The target is the Tfx family DNA-binding protein from Candidatus Sysuiplasma superficiale.

Target sequence: MTNSEKRRAHDSRRSRSILTERQIEILMMRKEGCTQKEIADRLDISRQDVSILERRALRNLSAAADAISAAARAGVACTFKLSSGTHILDAAKKVIEEADRMQIRLKSSAIGVTSMIRAAASNAIAGGVLQKEIAVTILPDGRVTMYQSEKANLNDSPEG

Starting minibinder: MIKPFSEDPDDNAEYLNRLFIFLQGGVDPEFVLNALIDFFNKKNSPISEFSDEELDFLLDALDYLASKDKSLEPEADKMIKLIKKAM

Every structure and binding effect described here is a computed prediction rather than a measurement.

## Candidate 1: F57T

Phe57, on the binder's third helix, rests against the target's Leu89, Ile111 and Thr114. Relative to the starting design, our first incumbent, F57T makes the predicted interaction far weaker. No reliable binding pose remains, probably because threonine is too small to span that largely nonpolar patch.

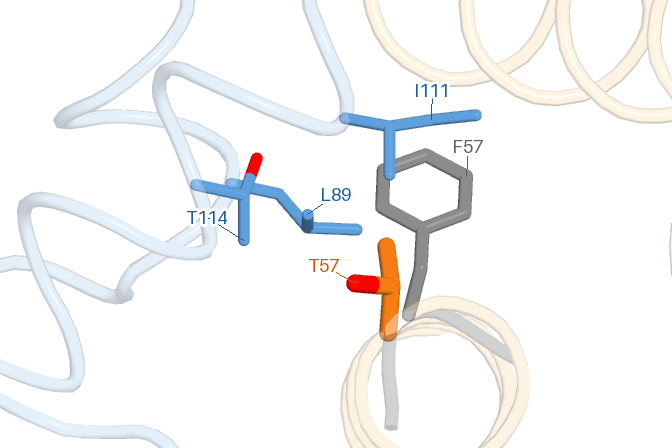
F57T laid onto the incumbent's pose, with the old side chain in gray, the new one in orange, and target Leu89, Ile111 and Thr114 in blue. Throughout, dashed lines are the polar contacts of just the one model drawn; some don't hold up in repeat predictions, and the text doesn't count them.

## Candidate 2: L16D/E53I

Binder Leu16 and Glu53 both touch target Ile111, and Glu53 also contacts target Ser115 with a hydrogen bond. With L16D/E53I, the design likely ranks far below the incumbent as a binder. Its placement becomes uncertain. A charge beside Ile111 and the loss of a hydrogen-bond acceptor are both plausible causes.

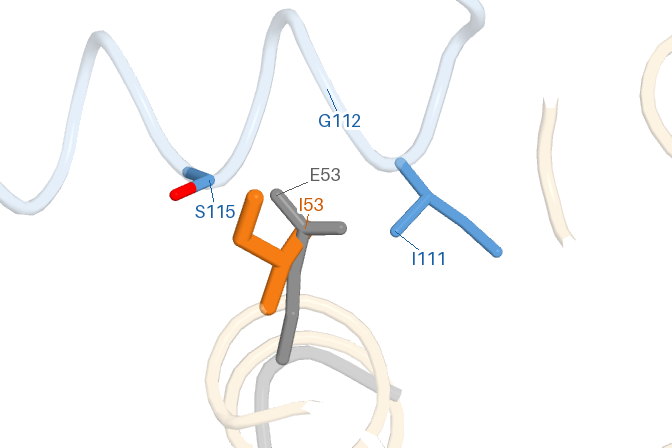
E53I beside target Ile111, Gly112 and Ser115.

## Candidate 3: F20L

Phe20, on the binder's first helix, nestles among target Ala92, Lys93, Ile96 and Ala110. The F20L variant's modelled grip is far looser than before, with no trustworthy pose. Leucine is still greasy, so hydrophobicity alone seems insufficient here.

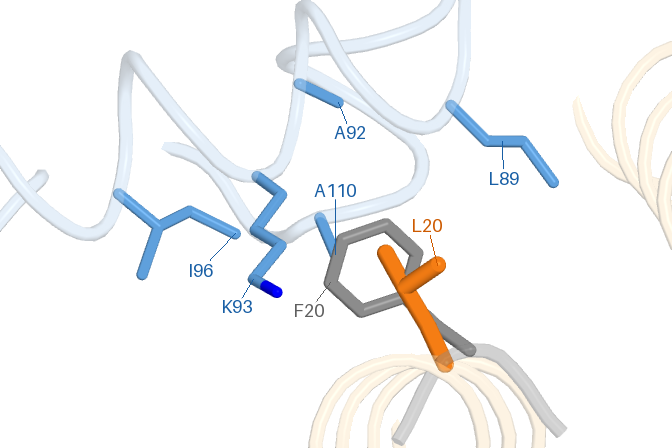
F20L among target Leu89, Ala92, Lys93, Ile96 and Ala110.

## Candidate 4: Q24D/D56F/Y64M

Binder Gln24 leans on target Lys93, and Asp56 grazes target Arg118. Binder Tyr64 covers target His87, Leu89 and Asp90, hydrogen-bonding to the last. Against the incumbent, Q24D/D56F/Y64M loses heavily on predicted affinity and has no dependable pose. Methionine lacks tyrosine's ring and hydroxyl, which may matter, but the edits cannot be judged separately.

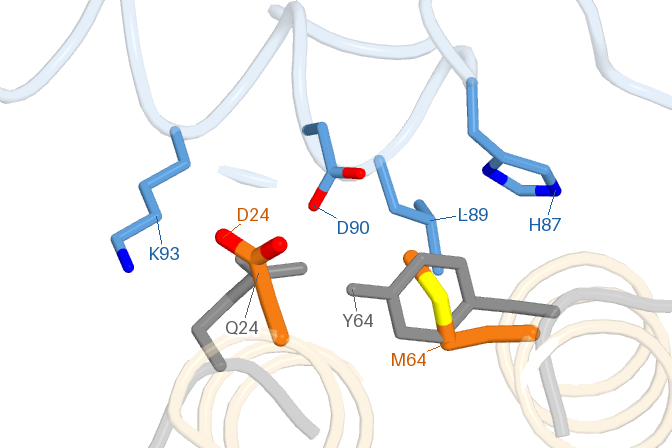
Y64M and Q24D on the incumbent's pose, with target His87, Leu89, Asp90 and Lys93.

## Candidate 5: F20S

This edit replaces the binder ring that meets target Ala92, Lys93, Ile96 and Ala110 with a small polar group. Computed scoring places F20S below the incumbent. Ser20 only brushes target Ala110, so lost packing probably outweighs a new salt bridge from binder Lys68 to target Asp90. The contacts don't explain why serine costs less than leucine.

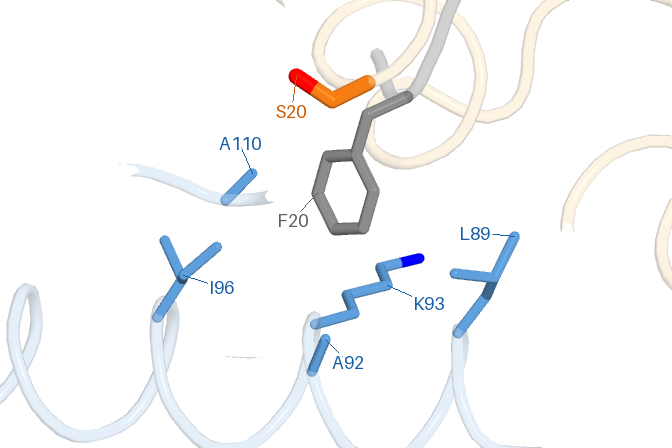
F20S among target Leu89, Ala92, Lys93, Ile96 and Ala110.

## Candidate 6: A61Y

Binder Ala61 only just reaches target Leu89. With A61Y in place, the binder is predicted to underperform the incumbent. Tyr61 does press against Leu89, so the contacts alone don't account for the drop. The ring may be too bulky for this spot.

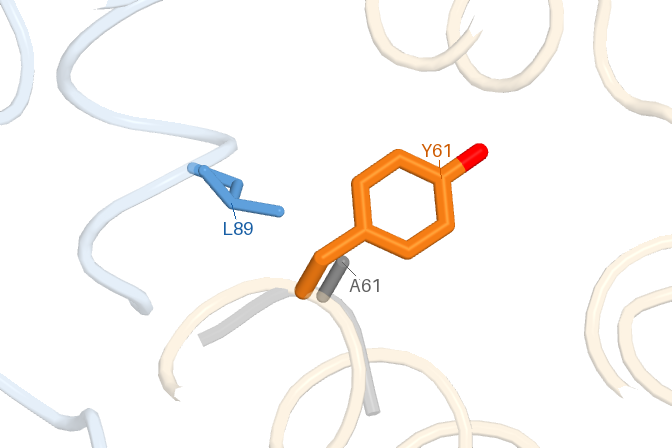
A61Y next to target Leu89.

## Candidate 7: F20H/E53K/Y64F

The binder's Phe20 sits by target Ile96 and Ala110, while its Glu53 and Tyr64 hydrogen-bond to target Ser115 and Asp90, respectively. F20H/E53K/Y64F makes the modelled interaction much weaker than the incumbent's, leaving the pose unresolved. A more polar ring, a reversed charge or a missing hydroxyl could each contribute.

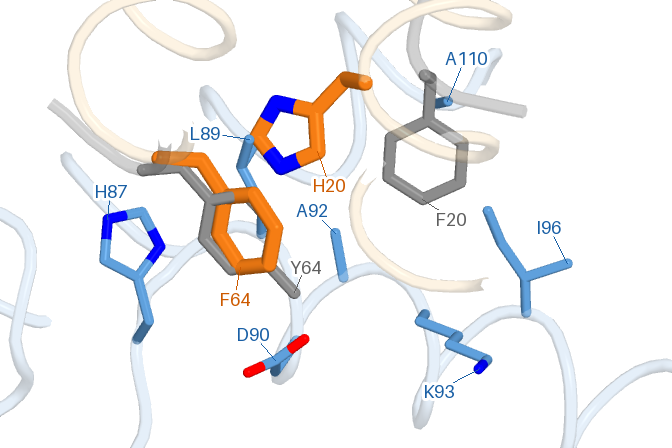
F20H and Y64F on the incumbent's pose, with target residues including His87, Asp90, Ile96 and Ala110.

## Candidate 8: D56Y

Binder Asp56 makes only glancing contact with target Arg118. With D56Y, the design likely ranks above the incumbent as a binder. Tyr56 lies against the arginine, whose flat, positively charged end pairs well with aromatic rings. That packing seems worth more than a poorly engaged negative charge. D56Y is carried forward.

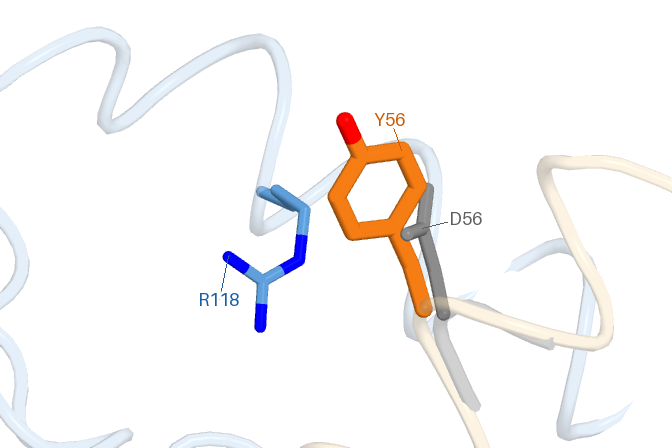
D56Y next to target Arg118.

## Candidate 9: N17Y

Asn17, on the binder's first helix, skims target Ser109 and Ala110. The N17Y variant's predicted grip is looser than before. Tyr17 keeps no consistent contact with the target, perhaps because its rigid ring cannot fit where the small amide sat.

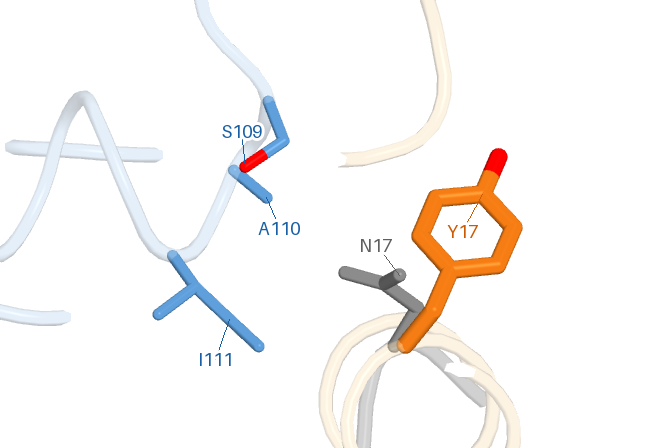
N17Y with target Ser109, Ala110 and Ile111.

## Candidate 10: F57L/D60P/D63H

Binder Phe57 covers target Leu89, Ile111 and Thr114, and binder Asp63 meets target Gly127. Between them, Asp60 touches target Ile88 and Leu89 and forms a salt bridge with target Arg118. Against the incumbent, F57L/D60P/D63H loses badly on expected affinity, and no convincing complex emerges. Proline is a natural suspect, since it removes the charge and tends to break helices, but Phe57's ring is gone too.

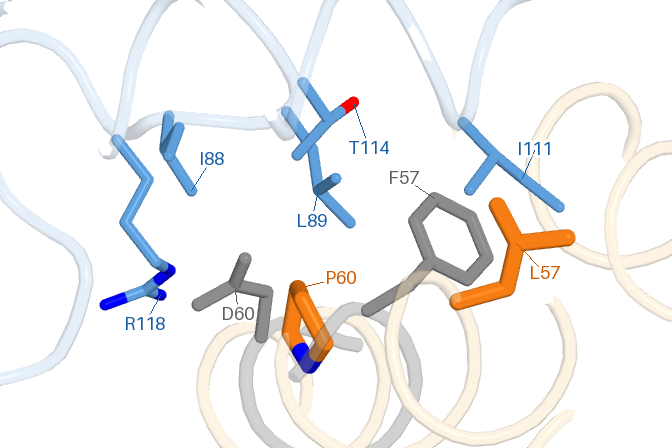
D60P and F57L on the incumbent's pose, with target Ile88, Leu89, Ile111, Thr114 and Arg118.

## Candidate 11: F20L

F20L returns, now alongside Tyr56, again replacing the binder ring that touches target Ala92, Lys93, Ile96 and Ala110. Computed scoring puts it far below the incumbent, with the pose in doubt. Tyr56 apparently cannot compensate for the missing ring.

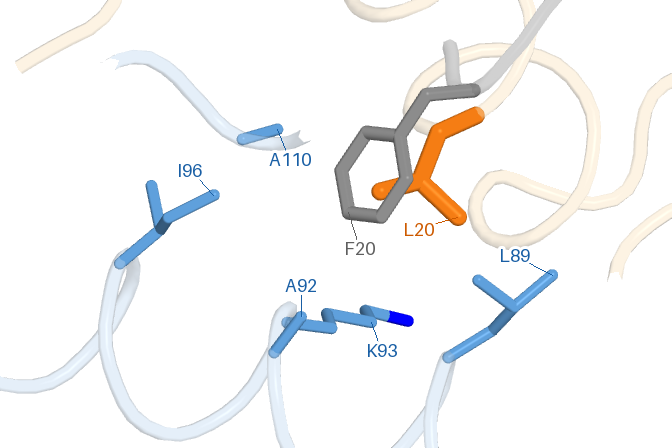
F20L with target Leu89, Ala92, Lys93, Ile96 and Ala110.

## Candidate 12: E53L/F57L/Y64Q

Along the binder's third helix, Glu53 hydrogen-bonds to target Ser115, Phe57 spans target Leu89, Ile111 and Thr114, and Tyr64 hydrogen-bonds to target His87 and Asp90. With E53L/F57L/Y64Q in place, the binder is expected to underperform the incumbent by a wide margin. It cannot be placed reliably, plausibly because two rings and a carboxylate disappear at once.

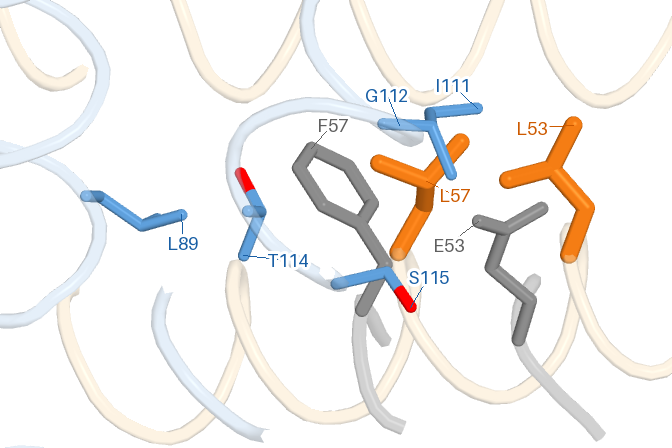
E53L and F57L on the incumbent's pose, with target Leu89, Ile111, Thr114 and Ser115.

## Candidate 13: N17E/Q24M

Binder Asn17 lightly touches target Ser109 and Ala110, and Gln24 rests on target Lys93. Relative to the incumbent, N17E/Q24M makes the predicted interaction stronger.

Glu17 tucks against target Ser109, Ala110 and Ile111, hydrogen-bonding to the serine and to the backbone of the other two. A target helix begins here, and the free backbone NH groups at a helix's start suit a carboxylate. Met24 lies against target Leu89 and Lys93, and its backbone hydrogen-bonds to the lysine. Either edit could supply the gain, and both are carried forward.

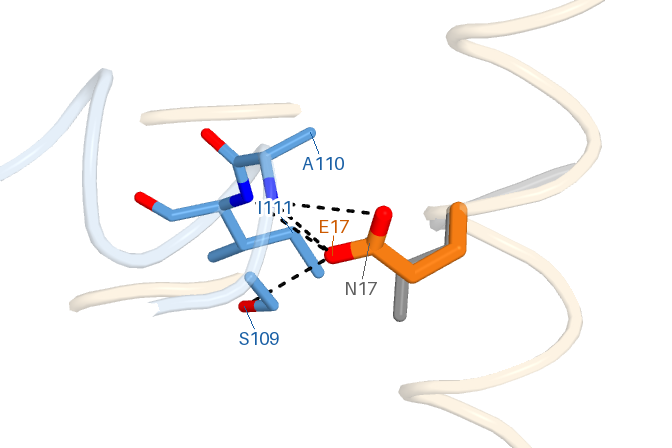
N17E with target Ser109, Ala110 and Ile111.

## Candidate 14: M1S

Met1, in the binder's opening loop, has no lasting contact with the target. With M1S, the design likely ranks alongside the incumbent as a binder. Ser1 is equally uninvolved, which probably explains the tie, and the edit is not kept.

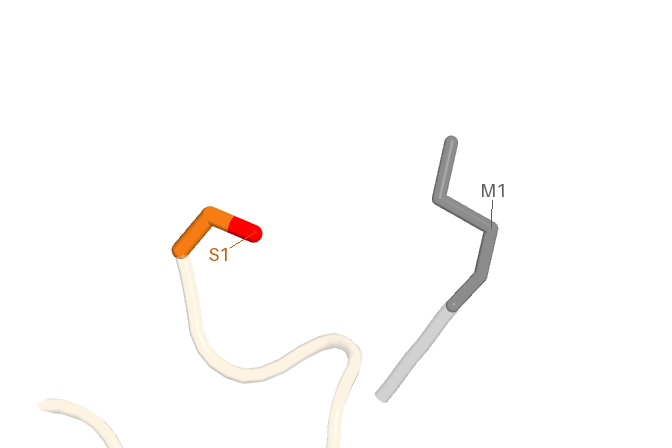
M1S, with the old binder laid onto the new pose and no target residue close enough to draw.

## Candidate 15: F20M/D63E/Y64F

Binder Phe20 contacts target Ala92, Lys93, Ile96 and Ala110. The binder's Asp63 grazes target His87, Gly127 and Gly128, and its Tyr64 hydrogen-bonds to target Asp90. The F20M/D63E/Y64F variant's computed grip is much looser than before.

Met20 reaches only target Leu89 and Ala110, while Glu63 settles on target Gly127. Phe64 keeps tyrosine's packing but loses the hydrogen bond. The changes at binder positions 20 and 64 look the likeliest causes, though neither is isolated.

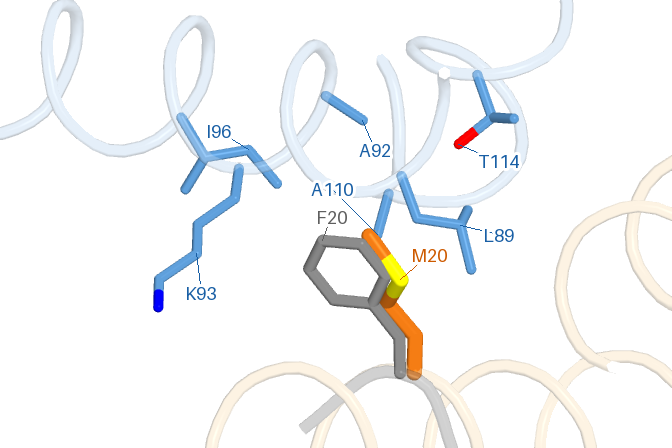
F20M among target Leu89, Ala92, Lys93, Ile96, Ala110 and Thr114.

## Candidate 16: F57V/A61V

Binder Phe57 lies across target Leu89, Ile111 and Thr114, and binder Ala61 brushes the same leucine. Against the incumbent, F57V/A61V loses on predicted affinity. Val57 keeps two of those partners but lets go of Leu89, which Val61 now contacts. Binder Glu17 also loses its hydrogen bond to target Ser109 and its packing against Ile111, and Phe20 leaves target Lys93. These losses suggest that the valines change how the first helix sits.

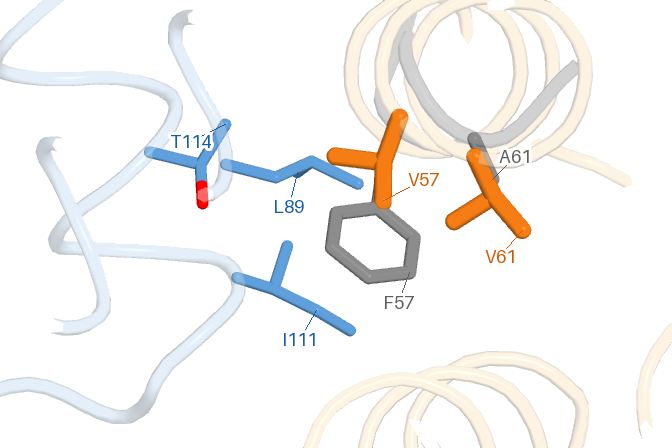
F57V and A61V with target Leu89, Ile111 and Thr114.

## Candidate 17: E53D/A61Q/D63S

Binder Glu53 engages target Ile111 and Ser115. The binder's Ala61 scarcely meets target Leu89, and its Asp63 skims target His87, Gly127 and Gly128. Computed scoring places E53D/A61Q/D63S above the incumbent.

Asp53 still touches Ile111 and hydrogen-bonds to Ser115, Gln61 rests on Leu89, and Ser63 hydrogen-bonds to His87. Elsewhere on the binder, Phe57 reaches target Ala110, Tyr64 hydrogen-bonds to target His87 through the backbone, and Lys68 forms a salt bridge with target Asp90. In exchange, Leu16 leaves target Ile111, and Phe20 leaves target Ala92 and Lys93. The third helix seems to seat better, though no single edit can take the credit. All three are carried forward.

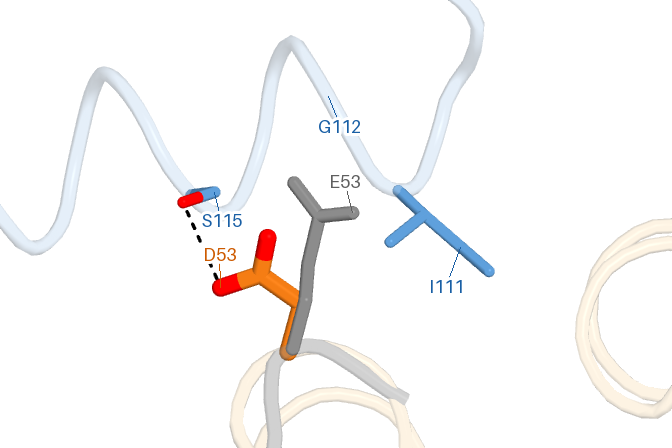
E53D beside target Ile111, Gly112 and Ser115.

## Candidate 18: N12P

Asn12, in the binder's first helix, makes no persistent contact with the target. With N12P in place, the binder is predicted to roughly match the incumbent. Pro12 also stays out of the interface, and the salt bridge from binder Lys68 to target Asp90 disappears at no clear cost. The edit is not kept.

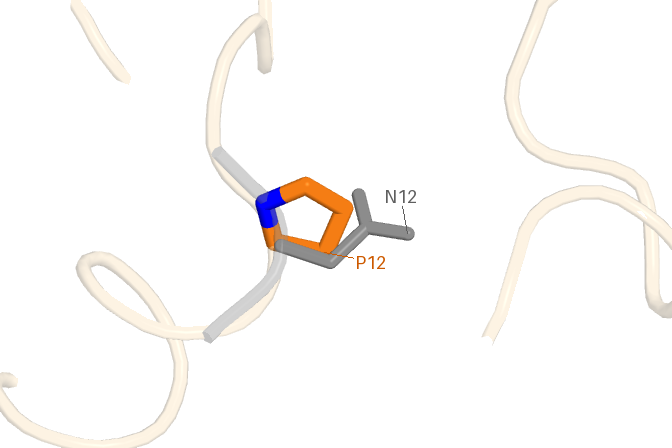
N12P in close-up, with no target residue near enough to be shown.

## What this target wants

The best design is candidate 17, which carries N17E/Q24M/E53D/D56Y/A61Q/D63S. It is predicted to bind far better than the starting design, with a confidently modelled interface.

Final sequence: MIKPFSEDPDDNAEYLERLFIFLMGGVDPEFVLNALIDFFNKKNSPISEFSDDELYFLLDQLSYLASKDKSLEPEADKMIKLIKKAM

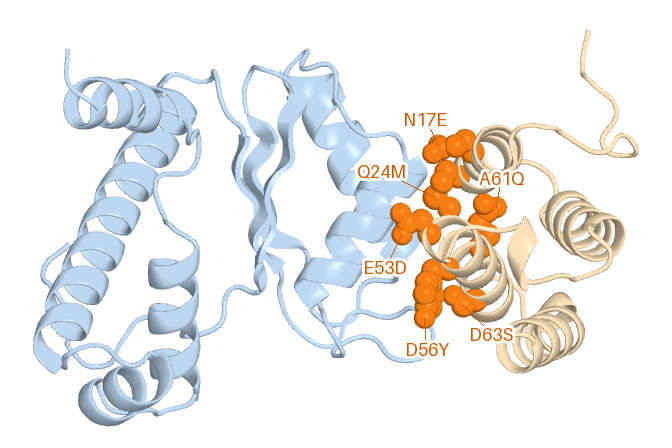
The final complex, with the target in pale blue, the binder in pale orange and the side chains that differ from the start as orange spheres.

The predictions favor an aromatic core, with binder Phe20 and Phe57 covering the nonpolar surface formed by target Leu89, Ile96, Ala110 and Ile111. Every candidate that replaces either ring falls behind. The predictions also favor tyrosine at binder position 56, against target Arg118. Binder Tyr64, bonded to target Asp90, and binder Asp60, paired with Arg118, look worth keeping, although they are only ever changed alongside other residues.

Around that core, the favored binder has a glutamate at 17 to cap a target helix, a carboxylate at 53 for target Ser115, and a small hydroxyl at 63 for target His87. Its flexible Met24 and Gln61 add packing on target Leu89. The support for these comes from combined edits.

The predictions argue against smaller or nonaromatic side chains at binder positions 20 and 57, tyrosine at 17 or 61, and probably proline at 60. The edits at positions 1 and 12, which lack stable contact with the target, make little predicted difference.